Successive mutations in a minibinder designed against a DUF1653 domain-containing protein

The target was a DUF1653 domain-containing protein, with the sequence: MRKFEIGKTYRTGSYVFEVLKRTNKTVRVIQIQHEGRSNERRYDERTCKIQDWGDREVFFAKDVTFEA

The starting design was an 85-residue minibinder: GNYGGYSAESIVLSREREGDRPYVLVTITIRKKGEPPVTLTLKAFRKKKRDFRLRMENVMTKSQYELVKREAKRALKAAPESLIQ

Predicted structure:
Amino acid sequence: MRKFEIGKTYRTGSYVFEVLKRTNKTVRVIQIQHEGRSNERRYDERTCKIQDWGDREVFFAKDVTFEA
Amino acid sequence: GNYGGYSAESIVLSREREGDRPYVLVTITIRKKGEPPVTLTLKAFRKKKRDFRLRMENVMTKSQYELVKREAKRALKAAPESLIQ
């Protein structure tokens, strides 16, 4: 089963989130804007519930899915 | 709830296999007013009796997920035993 890893980024469309820390049930994530550019911005730190989708973990942010 | 304006138009259950592991393929067509329908699938693996572990395949949003999960659980609960064993 694929699980979220601390320090990795996860992407859906133009949204990028980095996992800062986790428990068995939650991830703490921060959104990254302008990834890799001189004006890169990290904002909107939040805690999301981990969803078990059978073969991978998922969290919802911005009304979309982010898969491990 | 609201499910982002989506409603289910149809749901089809079929008995399938992933290797030697049987599952029910749930195919759900959902629609939001003024938009074309979207076909979403999930695989349902039986845990016990009428309890299933659901593996989403192409759900993209939380609203789609919540509607699909509700409709799949309802349909699997009502399915004939021959389909889900």

All structures and binding outcomes described here were predicted by computation, and none came from an experiment.

Round 1 introduced M60V/K62Q into the starting design. The binder's loop residue Met60 had shared a backbone hydrogen bond with target Thr65, while Lys62, in the first helix, lay against target Phe60 and bonded backbone to backbone with Asp63. The variant was predicted to bind worse and could not be placed reliably on the target. Both replacements could in principle have kept the backbone bonds, so the cause was unclear.

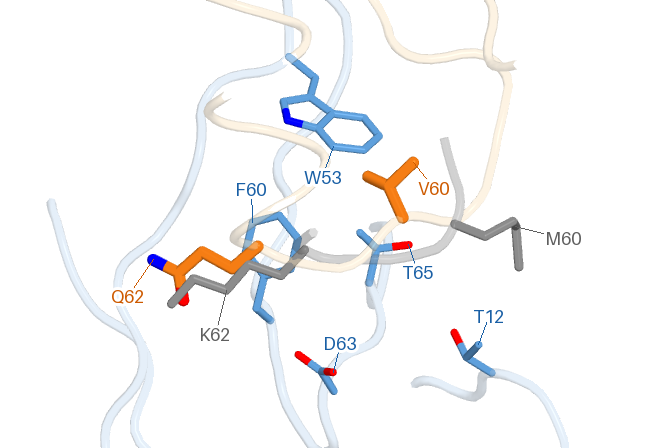
M60V/K62Q near target Trp53, Phe60, Asp63 and Thr65, with old side chains in gray, new ones in orange and target residues in blue. Throughout, dashed lines are the polar contacts of just the one model drawn; the discussion ignores those that don't recur across predictions.

Round 2 made the loop mutations E57D/M60P. Binder Glu57 had only grazed target Arg56, and Met60 held the backbone bond to Thr65. This pair was expected to hurt, and no dependable complex emerged. Proline lacks an amide hydrogen and restricts the backbone, which may have disturbed the loop.

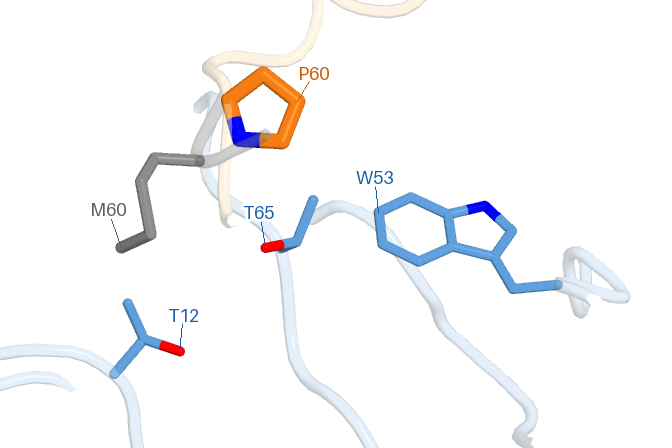
M60P with target Thr12, Trp53 and Thr65.

In round 3, R55Y/E57S replaced that same glutamate and binder Arg55, a fourth-strand residue that rested on target Asp55 and formed a salt bridge with it. The result was a poorer predicted binder with an uncertain position. Tyrosine cannot supply the positive charge that complements an aspartate, a plausible reason for the decline.

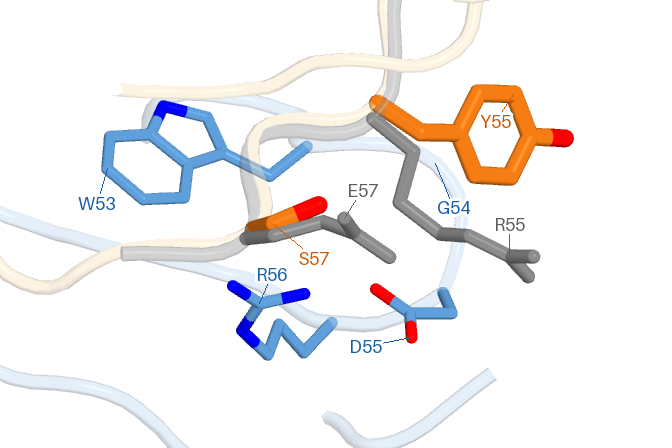
R55Y/E57S beside target Trp53, Gly54, Asp55 and Arg56.

Round 4 tested T61I/K62Y. Binder Thr61 had brushed target Phe60, Asp63, Val64 and Thr65, and Lys62 engaged Phe60 and Asp63. The change was computed to be unfavorable, leaving the starting design as the running best. No clear binding geometry was found, perhaps because larger, greasier side chains suited the surroundings of Asp63 poorly.

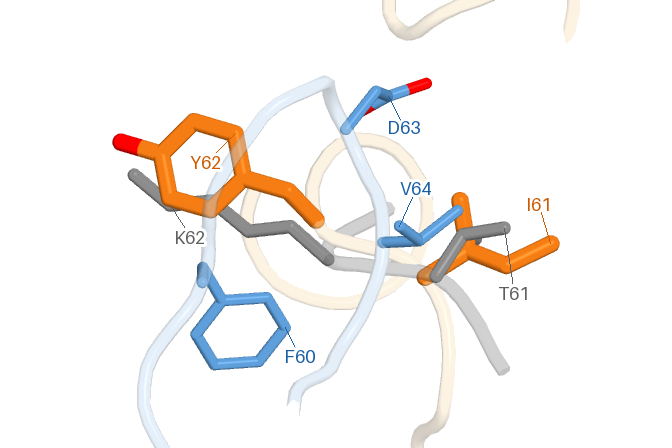
T61I/K62Y near target Phe60, Asp63 and Val64.

Round 5 combined R53G/L54Y/K62Q. In the fourth strand, binder Arg53 had formed a salt bridge with target Asp52, and both lay against Gly54 and hydrogen-bonded to its backbone. Binder Leu54 made only glancing contact with Trp53 and Gly54, and Lys62 sat on Phe60 while bonding to Asp63. The variant was predicted to bind far better and became the running best.

The binder had shifted on the target. Its Gly53 made little contact, but Tyr54 now paired backbone to backbone with target Asp52 and also bonded through its backbone to Trp53. Gln62 stayed against Phe60, with a backbone hydrogen bond to Asp63. Elsewhere in the binder, Lys47 took over the salt bridge to Asp52, and Met56 reached Phe60 while losing its bond to target Arg56. Val59 left Trp53, and Arg55 now leaned on that tryptophan, still paired in charge with Asp55. Removing the long arginine at position 53 may have let the strand approach closely enough to pair with the target, although none of the three mutations could be credited alone.

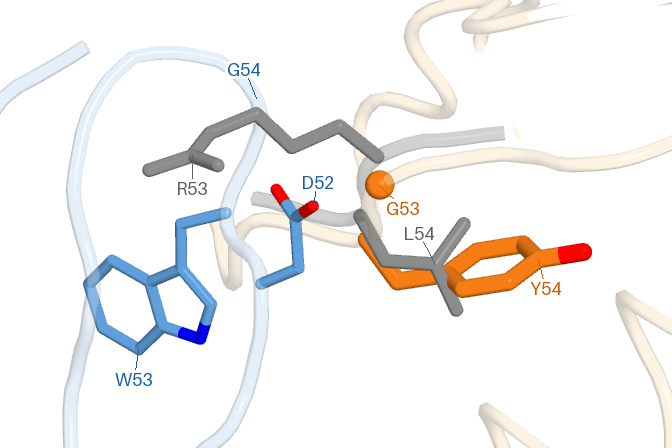
R53G/L54Y at target Asp52, Trp53 and Gly54, with the old binder laid onto the new pose.

Round 6 applied Y54L/R55Y to this design, altering the binder tyrosine whose backbone bonded to target Asp52 and Trp53 and the arginine that met Trp53 and Asp55. The pair was predicted to weaken binding greatly, and the model could not settle on an arrangement. As in round 3, the lost charge opposite Asp55 was a likely contributor.

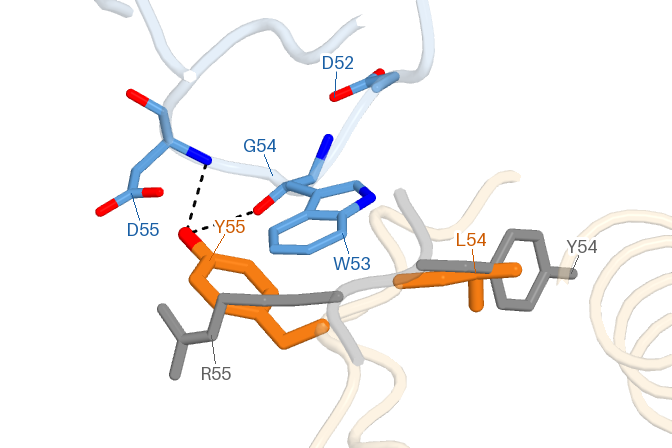
Y54L/R55Y with target Asp52, Trp53, Gly54 and Asp55.

Y54L/M60P followed in round 7. Binder Tyr54 supplied the backbone bonds to Asp52 and Trp53, whereas Met60 by then only skimmed target Phe60. This was a much poorer predicted binder, with no trustworthy placement. Leucine has the same backbone groups as tyrosine, so the ring may have helped position the strand, but the proline could equally have been responsible.

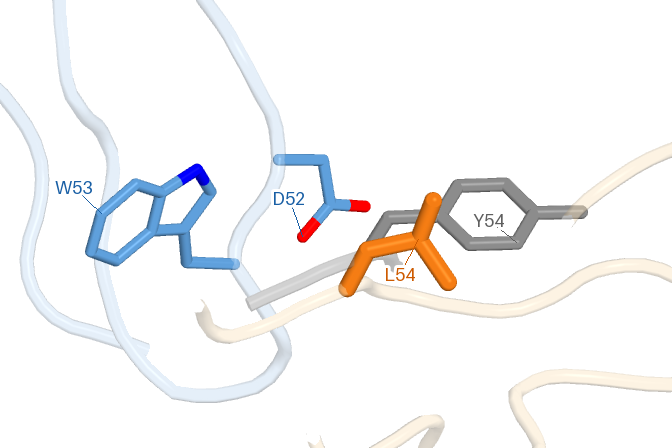
Y54L beside target Asp52 and Trp53.

Round 8 examined R21E/R55V. Binder Arg21, in the second strand, had lain against target Gly54 and hydrogen-bonded to its backbone, and Arg55 contacted Trp53 and Asp55. The mutations were computed to be strongly unfavorable and yielded no well-defined complex. Removing two positive charges and adding a negative one probably clashed with a surface bearing Asp52 and Asp55.

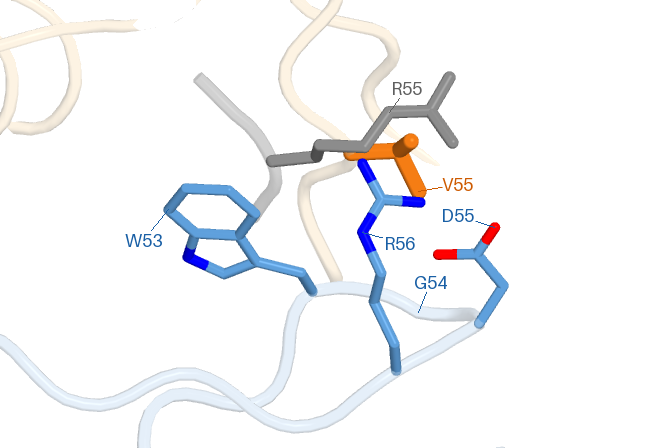
R55V near target Trp53, Gly54, Asp55 and Arg56.

In round 9 the mutations were K47H/Q62M. Binder Lys47, in the third strand, had rested on target Asp52 in a salt bridge, and Gln62 touched Phe60 and Asp63. Binding was predicted to be far worse, and the binder's location became uncertain. Histidine is shorter than lysine and mostly neutral, so it probably could not maintain the bridge, though the methionine's share was unknown.

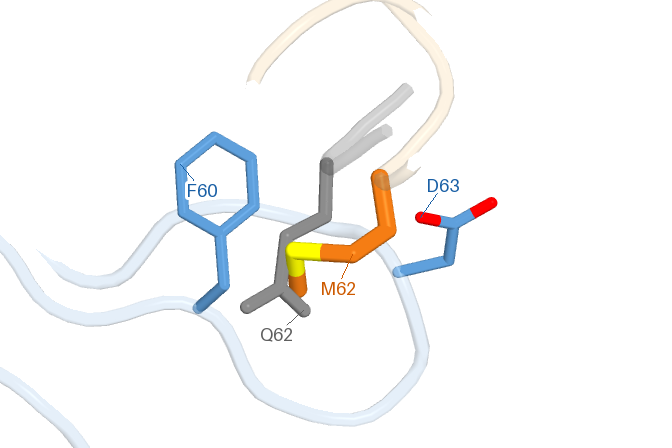
Q62M with target Phe60 and Asp63, the variant laid onto the earlier design's pose.

Round 10 introduced R21L/R55A/M56F. The binder's two arginines had served target Gly54, Trp53 and Asp55, while Met56 nestled against Trp53 and Phe60. The combination was expected to hurt considerably, and no reliable pose was obtained. Leucine and alanine cannot reproduce the arginines' polar contacts, and a rigid phenylalanine may have crowded the target's aromatic rings.

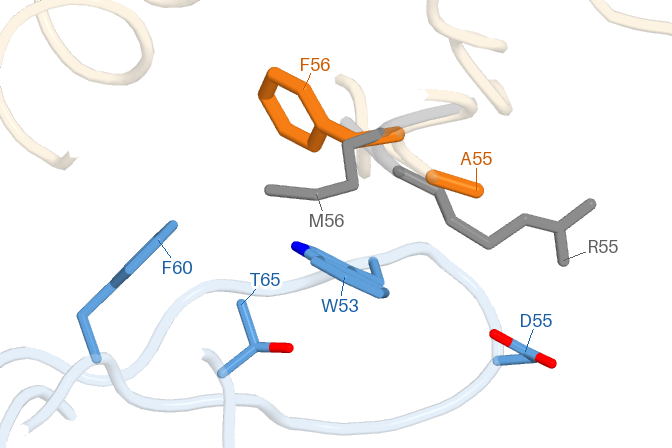
R55A/M56F near target Trp53, Asp55, Phe60 and Thr65, the variant laid onto the earlier design's pose.

Round 11 tested M56A/M60V, replacing the binder methionine that contacted target Trp53 and Phe60 and the one that lightly touched Phe60. The variant was a better predicted binder and was carried forward as the running best. Ala56 kept contact with Trp53, Val60 settled against Phe60, and binder Tyr65 regained contact with Trp53. Compact hydrophobic side chains may have allowed a closer fit around these rings. M60V had also been part of the poorer variant in round 1, so its effect may have depended on the pose or the accompanying mutation.

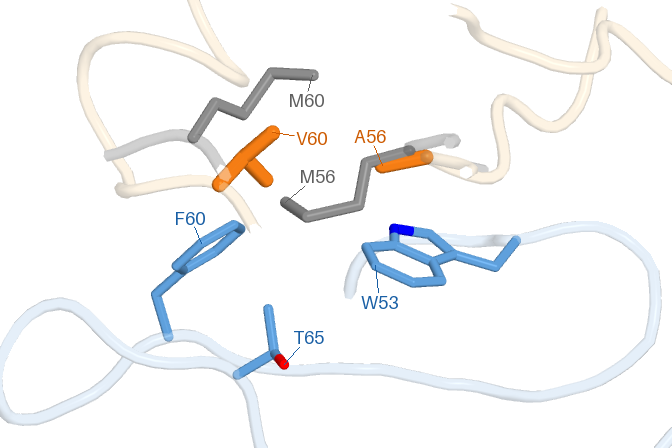
M56A/M60V with target Trp53, Phe60 and Thr65.

Round 12 made G53I/A56P in the fourth strand. Binder Gly53 had made only faint contact with target Asp52 and Gly54, and Ala56 lay on Trp53. The pair was predicted to weaken binding sharply. Ile53 pressed against Trp53 and Gly54, and Pro56 still touched Trp53, but binder Arg21 lost its hydrogen bond to Gly54, Phe45 its contact with Gly54, and Lys47 its close fit against Asp52. Bulk at position 53 probably held the neighboring strands away from the target, though proline may also have distorted the fourth strand.

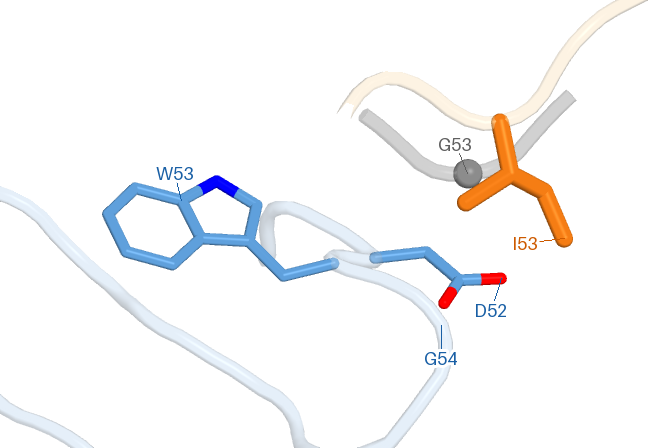
G53I beside target Asp52, Trp53 and Gly54.

In round 13, R55E/T61V replaced the binder arginine that met target Trp53 and Asp55 and the threonine that now rested on Asp63. The design was predicted to bind much worse and could not be positioned with confidence. A glutamate facing Asp55 would turn attraction into repulsion, consistent with the decline in every variant that lacked Arg55.

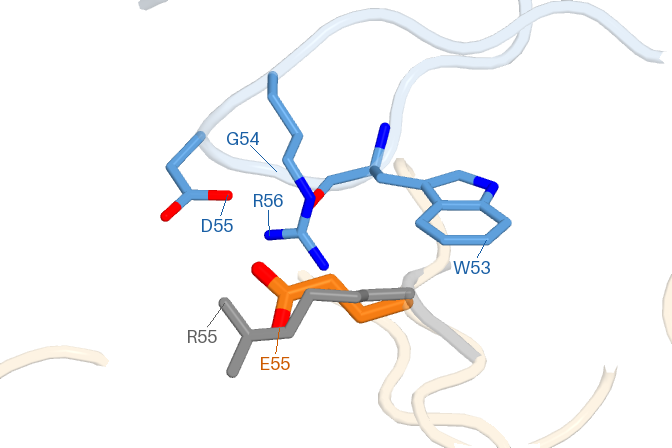
R55E with target Trp53, Gly54, Asp55 and Arg56.

Round 14 paired R21H/Y54F. Binder Arg21 had hydrogen-bonded to the backbone of target Gly54, and Tyr54 used its own backbone to bond to Asp52 and Trp53. The change was computed to be highly unfavorable, with no convincing complex. Histidine may have been too short to reach Gly54. Phenylalanine lacks only the tyrosine hydroxyl, and the contacts offered no reason for that group to matter.

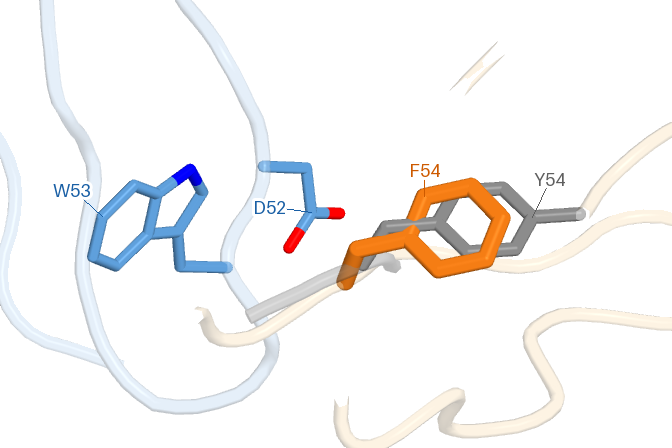
Y54F near target Asp52 and Trp53, the variant laid onto the earlier design's pose.

Round 15 introduced V59K/T61R into the binder's loop, where Val59 had no consistent contact with the target and Thr61 lay against Asp63. These mutations were expected to help, and the variant became the running best. Lys59 made no lasting contact either, whereas Arg61 remained against Asp63 and added a salt bridge to it. That pairing was a plausible source of the gain, although the lysine's extra positive charge could also have favored this acidic surface.

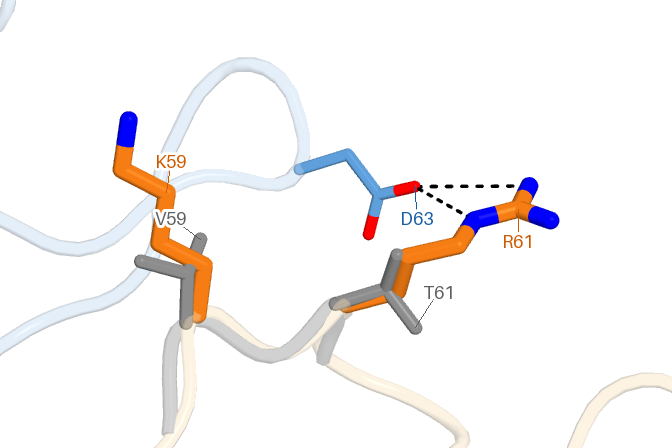
V59K/T61R with target Asp63.

Round 16 tested T27S/S63K. Binder Thr27, in the second strand, had no regular target contact, and Ser63, in the first helix, just grazed Asp63. Predicted binding was essentially unchanged, so the running best was retained. Ser27 stayed clear of the interface and Lys63 only brushed Asp63, suggesting that a nearby charge added little without a proper pairing.

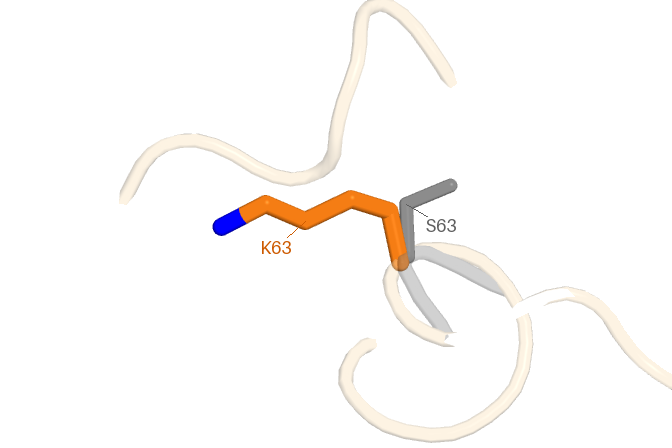
S63K, with no target residue close enough to be drawn.

Round 17 combined D51N/S63K, changing binder Asp51, a fourth-strand residue without persistent target contact, and the serine at the fringe of Asp63. The variant was neither a better nor a poorer predicted binder and was not adopted. Asn51 remained uninvolved and Lys63 marginal. Binder Arg61 lost its salt bridge to Asp63 at no evident cost, which cautioned against attributing the gain in round 15 to that bridge alone.

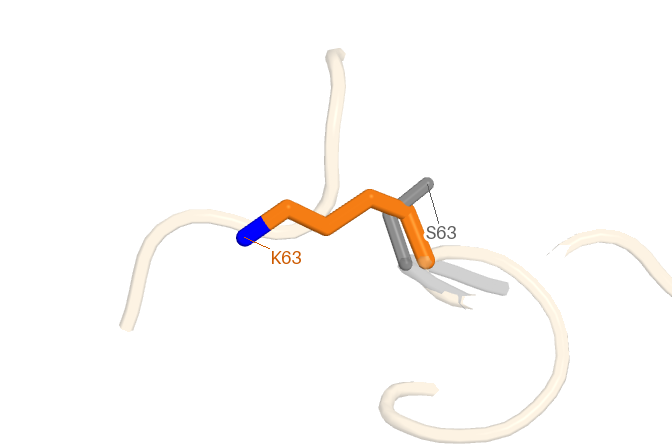
S63K in the D51N/S63K variant, with no target residue near enough to show.

In round 18, S14R/D51N/S63K added a mutation in the first strand. Binder Ser14, like Asp51, had no sustained contact, while Ser63 lightly touched target Asp63. The set was computed to be about neutral and was not kept. None of the new residues engaged the target steadily, so the added positive charge apparently lay too far away to matter.

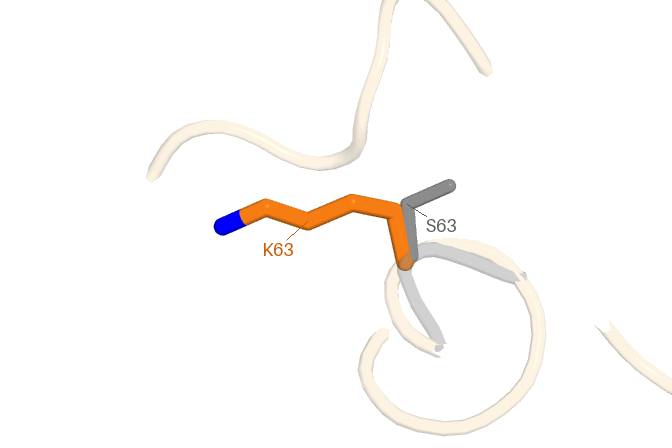
S63K in the S14R/D51N/S63K variant, with no target residue within drawing range.

Round 19 examined D51N/S63K/R70E. Binder Arg70, in the first helix, and Asp51 had both lacked stable target contacts, and Ser63 skimmed Asp63. The variant was predicted to bind about as well as the running best, which stayed in place. None of the replacements made a lasting contact, which probably explained why even a charge reversal was tolerated.

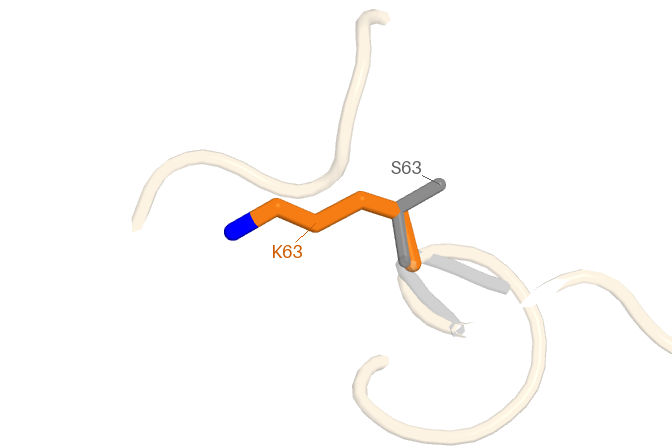
S63K in the D51N/S63K/R70E variant, with no target residue close enough to appear.

The best design overall was that of round 15, which carried R53G/L54Y/M56A/V59K/M60V/T61R/K62Q. It was predicted to bind far better than the starting design, through a confidently modelled interface.

Its sequence was: GNYGGYSAESIVLSREREGDRPYVLVTITIRKKGEPPVTLTLKAFRKKKRDFGYRAENKVRQSQYELVKREAKRALKAAPESLIQ

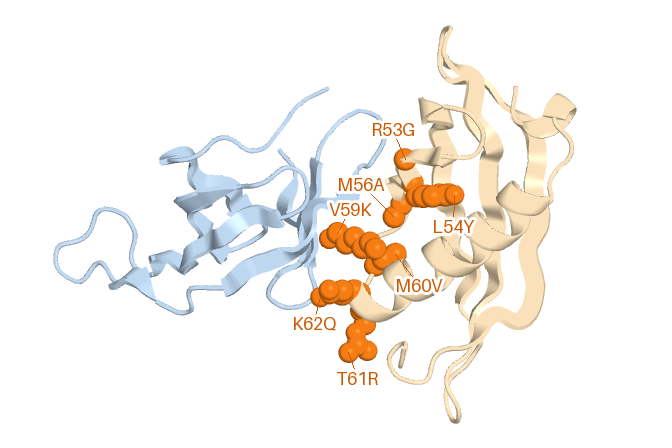
The whole final complex, with the target in pale blue, the binder in pale orange and the side chains that differ from the start as orange spheres.

Because the mutations came in groups, the preferences at individual positions remained inferences. The predictions favored long, positively charged binder side chains directly facing the target's aspartates: Lys47 at Asp52, Arg55 at Asp55 and, less certainly, Arg61 at Asp63. They also favored close approach to the target's Asp52 to Gly54 segment, with binder Gly53 leaving room, Tyr54 making backbone hydrogen bonds, Phe45 lying on Gly54 and Arg21 bonding to its backbone. Target Trp53 and Phe60 were best met by small hydrophobic residues, Ala56 and Val60, supported by Arg55, Gln62 and Tyr65. That tyrosine also hydrogen-bonded to Trp53 and touched Gln51, which in turn bonded to binder Lys69.

The predictions argued against variants that removed or reversed the charges at binder positions 21, 47 and 55, replaced Tyr54, added bulk at 53 or 56, or put proline at 56 or 60. Changes at peripheral positions 14, 27, 51, 63 and 70 made little predicted difference. The favored binder fitted closely around the target's two aromatic rings and placed its positive charges where they could reach the surrounding aspartates.